Mutational analysis of a minibinder against ribosomal protein bL9

The target was large ribosomal subunit protein bL9 from an Omnitrophica bacterium.

Target sequence: MRVILLKDVEKIGSMGDVVGVKDGYAANFLIPRKLAKRVTRKSVKFLDDEKKKTKLKLKRLKEKAEKQKENLENISCTLTMQASEDEKLFGTVTSQMIKEAYAKEGIELDKKQIQLKEHINKLGVYNIDIKLHPEVTANIKLWLVRK

Starting binder sequence: QPPPNAANLSEDEREYFAIRIYLRFERADDGRSLDEKVEELIRVFREKGFSESEVALYAFLLENQ

A model of the two together, with the target as the first chain:
Amino acid sequence: MRVILLKDVEKIGSMGDVVGVKDGYAANFLIPRKLAKRVTRKSVKFLDDEKKKTKLKLKRLKEKAEKQKENLENISCTLTMQASEDEKLFGTVTSQMIKEAYAKEGIELDKKQIQLKEHINKLGVYNIDIKLHPEVTANIKLWLVRK
Amino acid sequence: QPPPNAANLSEDEREYFAIRIYLRFERADDGRSLDEKVEELIRVFREKGFSESEVALYAFLLENQ
């Protein structure tokens, strides 16, 4: 008998797995305890429904990230920092500083999303990647200005 | 030798296979933190031969449930 597991079952498999088991084991142990159900049109429909839900959520997450990319790329990120006469910073740019600059514009980022490639130690304009989704990366301009 | 399962499947079959694995982690109630579940999901997906883009998508999905 083939069954779909409704919960993790030790030595048999994990929730969602389709496994073959002895008919008696399924009928007398797994099914009565709601640990599994027999593979039927309803069981296949369950997996089809979960596939559709998952695809829809992935699509919505990507669309949200694409809108956020537009918002980020339409706003310049400016940091005012102390620098020497030769335009060297006395400190370094951190992901926290970029996060805070965008927060002032009403945009919340996680520091993990901000891809600082190397230490930035001079004034100027830099391209910074912000990873919003595995397939969506915003490229923003960071303006480091004196004081 | 690489595990052959996902690499030898059609796109639809890979999606079904991916969903079965994903649900294992999404619905687990075993005391693992979200970070632990994500790390383990990544390991299992790689073992089953999913691409790095597929691994990244399902890891992202679990993080954003």

All structures and binding effects described here were predicted by computation, and none should be taken as an experimental finding.

(1) The first mutant of the binder combined I19→S/R24→I/K48→R. In helix 1, I19 had rested against target E50, K51 and T54, and R24 had grazed target M15, while K48 in helix 2 had no lasting partner. Introducing these mutations brought a large decline in predicted binding. The mutant could not be placed reliably on the target, and the loss could not be assigned to any one change. The starting design remained the parent.

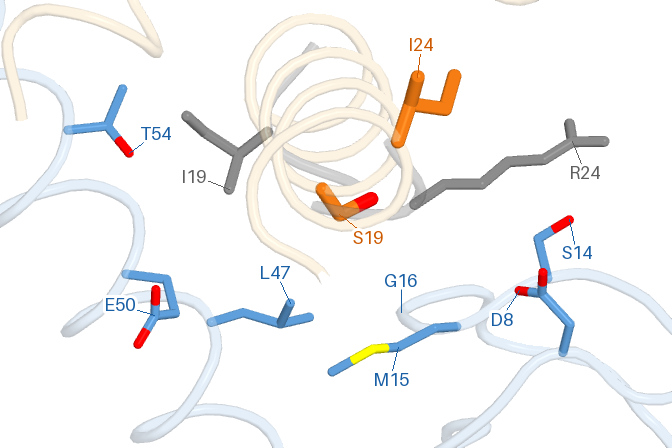
I19→S/R24→I laid onto the parent's pose near target M15, E50 and T54, with old side chains in gray, new ones in orange and target residues in blue. The close-ups each come from a single predicted structure, whose polar contacts are dashed; the text goes by what most predictions agree on, which may be fewer bonds.

(2) N64→Q lengthened an amide in the binder's C-terminal loop that had lain against target L61. This variant was predicted to be a weaker binder than the parent and was dropped. Q64 still met the same leucine, so the contacts did not explain the decline.

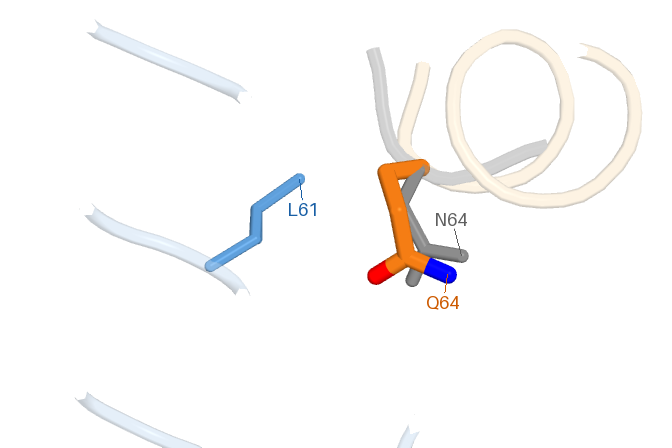
N64→Q beside target L61, with the parent laid onto the mutant's pose.

(3) E15→L/L23→Q/R27→Q altered one face of helix 1. Binder E15 had formed salt bridges with target K51 and K55, while L23 had leaned on target E50 and R27 had paired with its charge. As a variant of the parent, this was a far weaker binder in the model, had no dependable bound arrangement, and was discarded. Removing the charge pairs may have contributed, although the three effects were not separated.

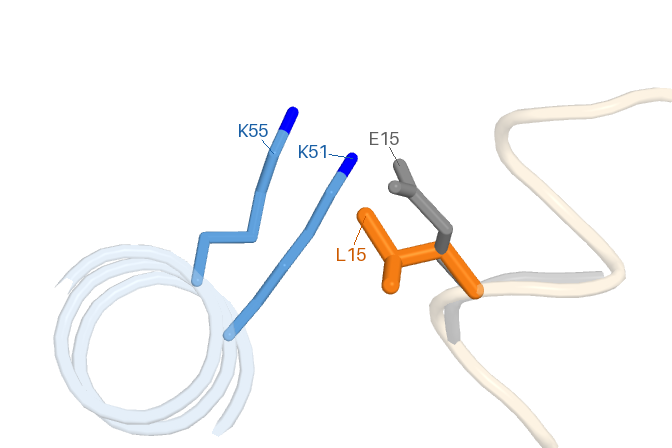
E15→L laid onto the parent's pose, with target K51 and K55.

(4) N64→Y put an aromatic ring at the loop position that had contacted target L61. Predicted binding went down relative to the parent, which was retained. Y64 lay against target D110 instead, and binder F60, E63 and Q65 gained contacts with target L132, K112 and K57, respectively. Since glutamine had also fared worse, the site may have suited the smaller asparagine.

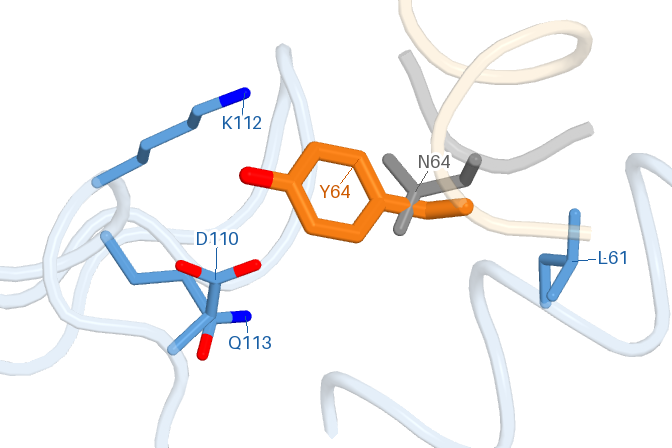
N64→Y with target L61, D110, K112 and Q113.

(5) F60→K replaced a helix 3 ring that had nestled against target L61, H133 and P134. The computed verdict was a large loss of binding, and the mutation was rejected. No trustworthy complex emerged. A flexible, charged lysine was probably a poor substitute for a broad ring on this largely nonpolar patch.

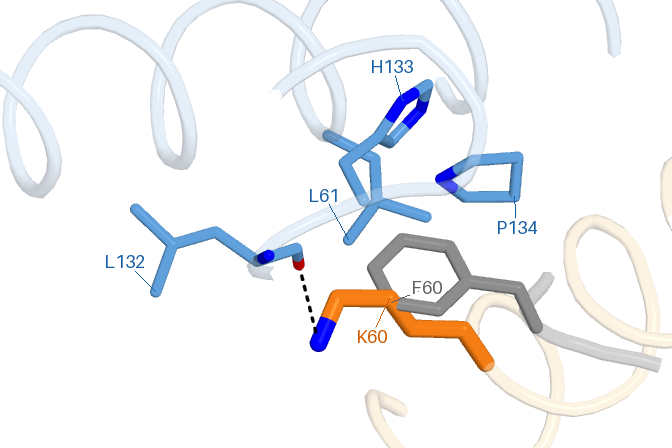
F60→K with target L61, L132, H133 and P134.

(6) E15→R reversed the charge of the binder residue that had bridged target K51 and K55. With it in place, the binder was expected to underperform the parent, so the glutamate stayed. R15 made neither salt bridge and only brushed target K51, consistent with a positive side chain being unwelcome beside two lysines.

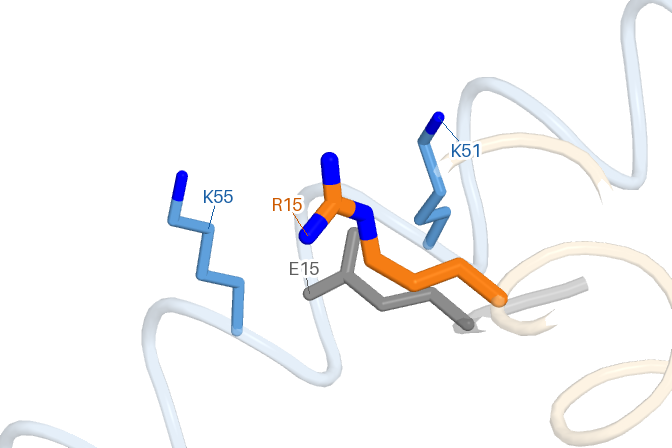
E15→R with target K51 and K55.

(7) Y16→A/R27→E/F60→Y spanned helices 1 and 3. Binder Y16 had contacted target L47 and hydrogen-bonded to target D48, R27 had paired with target E50, and F60 had covered target L61, H133 and P134. Introducing the set produced no clear shift in predicted binding, and it was not adopted. A16 lost touch with the target, E27 formed a salt bridge with target K37, and Y60 kept the ring's contacts while hydrogen-bonding to the backbone of target L132. Further contacts appeared at target I4 and K57, so gains and losses may have cancelled.

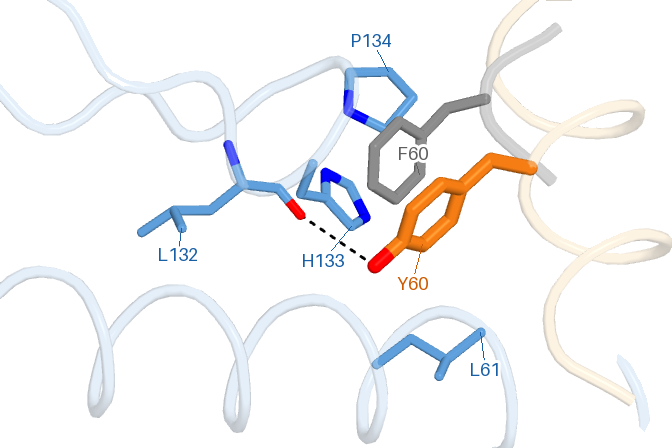
F60→Y with target L61, L132, H133 and P134.

(8) Y16→I exchanged the binder tyrosine beside target L47 and D48 for a branched aliphatic residue. The variant was essentially no different from the parent in modelled binding and was set aside. I16 sat against target L47 and K51, and the absence of a penalty suggested that the hydrogen bond to target D48 had been dispensable.

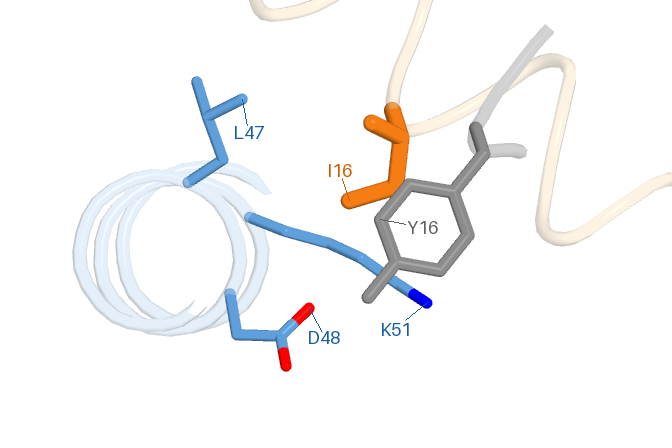
Y16→I with target L47, D48 and K51.

(9) L61→I altered a leucine in the binder's helix 3 that had pressed against target K57 and L58. As a variant of the parent, it was predicted to be a much weaker binder, and it went no further. Its position on the target was uncertain, leaving no contacts to explain the result. Because the two residues are isomers, shape seemed a likelier cause than hydrophobicity.

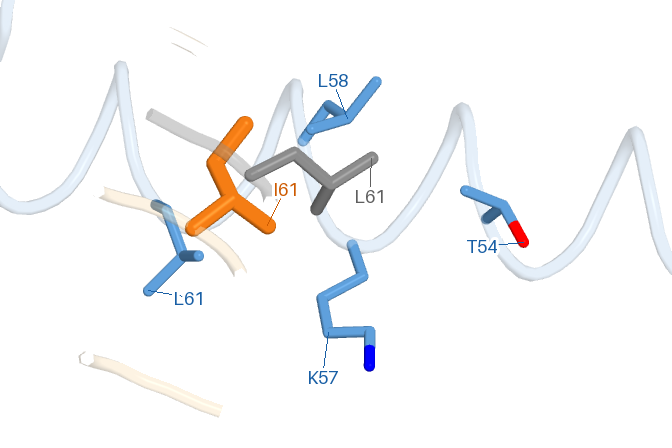
Binder L61→I with target T54, K57, L58 and L61.

(10) Q1→G/P3→S/Y16→A changed two N-terminal loop residues that had no stable contacts and truncated the tyrosine next to target L47 and D48. Computed binding went up, and this mutant became the parent. None of the new residues engaged the target steadily. Instead, binder R20 formed a salt bridge with target D17, I19 reached target K55 and Y22 met target T54, while E15 lost its packing against target K51. The binder may have settled into a better fit, but no single mutation could be credited.

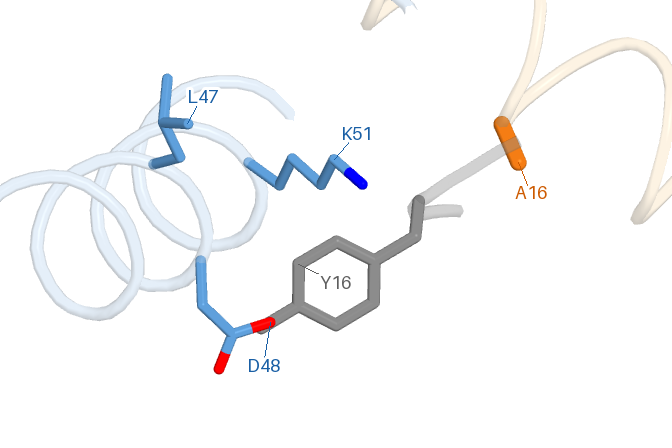
Y16→A with target L47, D48 and K51.

(11) R24→I/F25→M/Q65→W was made in the new parent, where R24 had lain against target I4, M15 and G16, F25 had contacted target M15, and the terminal Q65 had skimmed target K57. The prediction was no appreciable change in binding, so the parent stood. I24 met target L6 and M15, while M25 and W65 kept their predecessors' contacts. Binder S3 replaced R20 as a partner of target D17, one of several exchanges that may have balanced out.

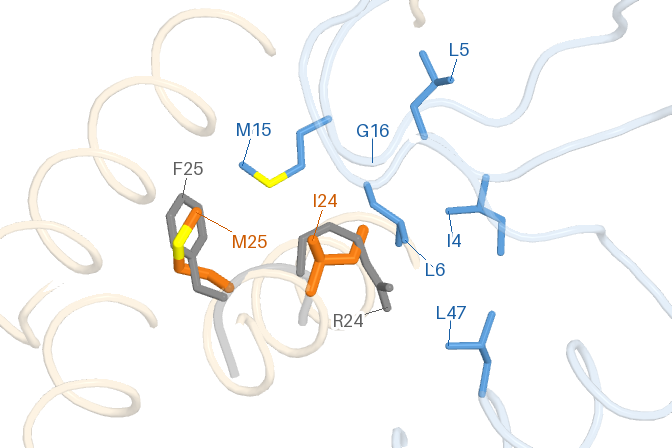
R24→I/F25→M with target I4, L6, M15 and G16.

(12) R24→I alone removed the arginine that had adjoined target I4, M15 and G16. With this mutation in place, the binder was predicted to outbind the parent, and it was carried forward. I24 settled against target L6 and M15, a nonpolar pair that plausibly suited it better than a charged residue. Binder S3 hydrogen-bonded to target D17 and F17 contacted target G16, as R20 gave up its salt bridge and packing there, and E15 replaced I19 against target K55. The same shifts had occurred in mutant 11, implying that F25→M, Q65→W or both had offset the benefit.

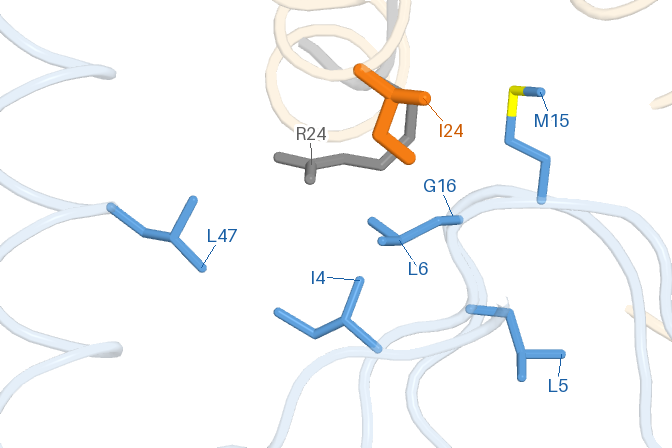
R24→I with target I4, L6, M15 and G16.

(13) I19→S/Y22→I/L61→V made three binder side chains smaller. I19 had contacted target K51 and T54, Y22 had rested on target T54, and L61 had met target K57 and L58. Introducing them together improved predicted binding and gave a new parent. S19 kept contact with target K51 and V61 with target L58, while I22 only grazed target T54. Binder D12 and E15 gained a salt bridge and packing, respectively, with target K51, and R20 reached target L47, although hydrogen bonds to target S14 and M15 were lost. Reduced bulk may have let the binder sit closer to the target helix. Mutants 1 and 9 cautioned that such a benefit probably depended on context and exact shape.

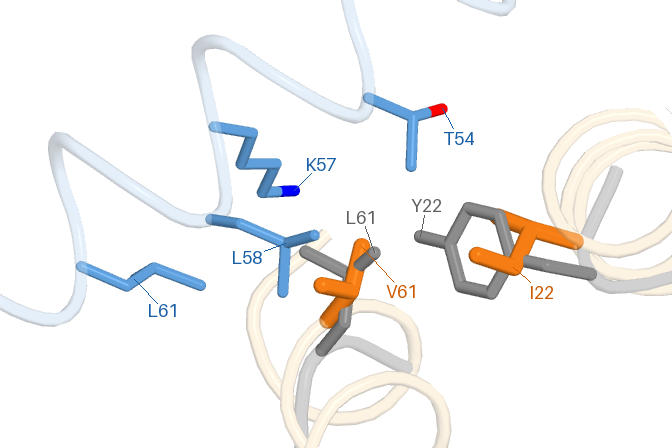
Binder L61→V/Y22→I with target T54, K57, L58 and L61.

(14) L23→W/L57→Y/Y58→F enlarged two leucines and removed a hydroxyl. Binder L23 had touched target F46 and E50, L57 had spanned target L58, P134 and E135, and Y58 had met target L58. This variant was a far weaker binder than the parent in the model and was abandoned. W23 additionally reached target K37, Y57 traded target P134 for H133, and F58 held no lasting contact. The larger rings may have disturbed a close fit, though none of the changes was tested alone.

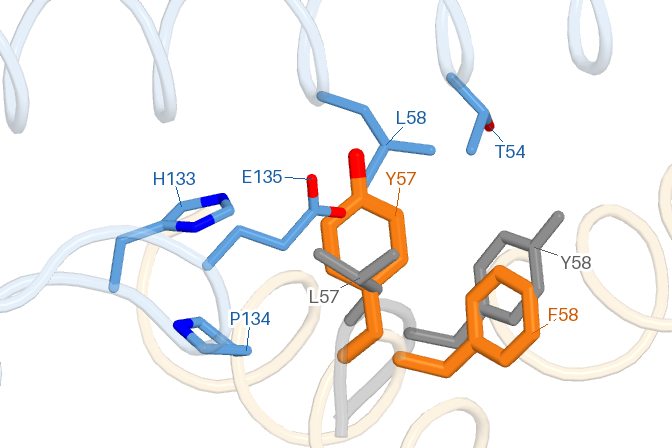
L57→Y/Y58→F with target T54, L58, H133, P134 and E135.

(15) I22→P changed a helix 1 residue that had made only glancing contact with target T54. As a variant of the parent, it was expected to bind far more weakly and was not kept. P22 had no steady partner, but so little contact was lost that the likelier cause was structural, since proline lacks the backbone amide hydrogen that helps hold a helix together.

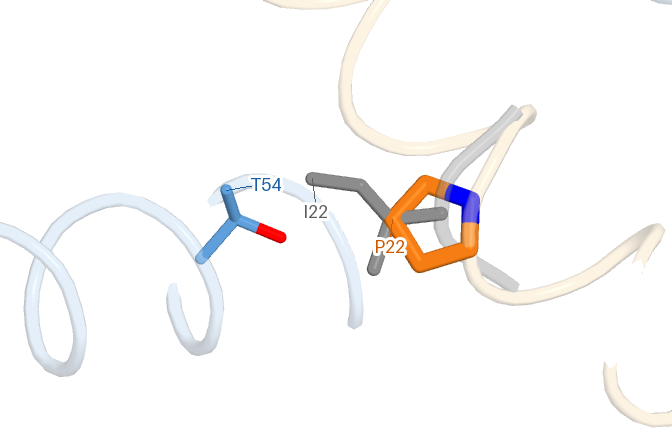
I22→P with target T54.

(16) E26→R reversed a charge in helix 1 that had no persistent partner on the target. Predicted binding stayed about level, and the parent was retained. R26 formed a salt bridge with target E50, perhaps too exposed to water to yield a net gain.

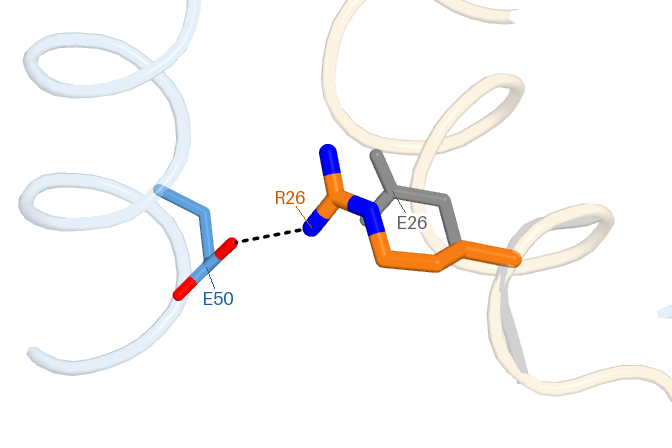
E26→R with target E50.

The best design overall was mutant 13, which carried Q1→G/P3→S/Y16→A/I19→S/Y22→I/R24→I/L61→V. It was predicted to bind far better than the starting design, and its interface was modelled with confidence.

Final binder sequence: GPSPNAANLSEDEREAFASRIILIFERADDGRSLDEKVEELIRVFREKGFSESEVALYAFVLENQ

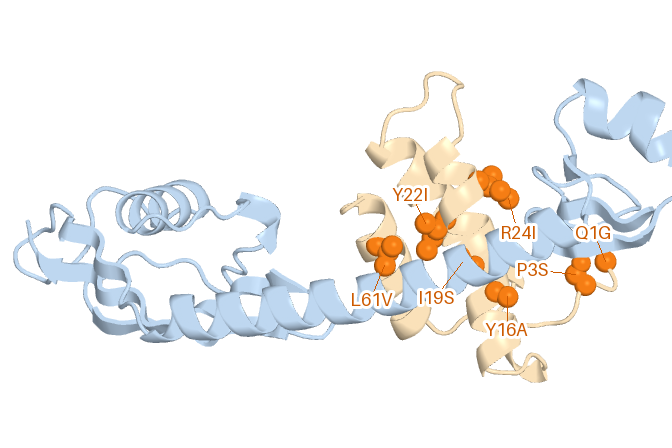
The final complex, with the target in pale blue, the binder in pale orange and side chains that differ from the start as orange spheres.

Taken together, the predictions favored a binder that engaged three areas of bL9. At the target helix, acidic D12 and E15 paired with target K51 and K55, and L23 lay against target F46 and E50. Around target L6, M15 and G16, the binder presented nonpolar F17, I21, I24 and F25, with S3 and K48 meeting target D17 nearby. Only I24 was isolated as a gain. Across target L58, L61, H133 and P134, the predictions favored an aromatic ring at binder position 60 and asparagine at 64, supported by A56, L57, Y58 and V61.

Smaller side chains at binder positions 16, 19, 22 and 61 were favored in particular combinations. The predictions disfavored positive charge at 15 or 60, larger residues at 64, isoleucine at 61, proline within helix 1, and the combination that put bulky rings at 23 and 57. An added salt bridge did not by itself ensure stronger predicted binding.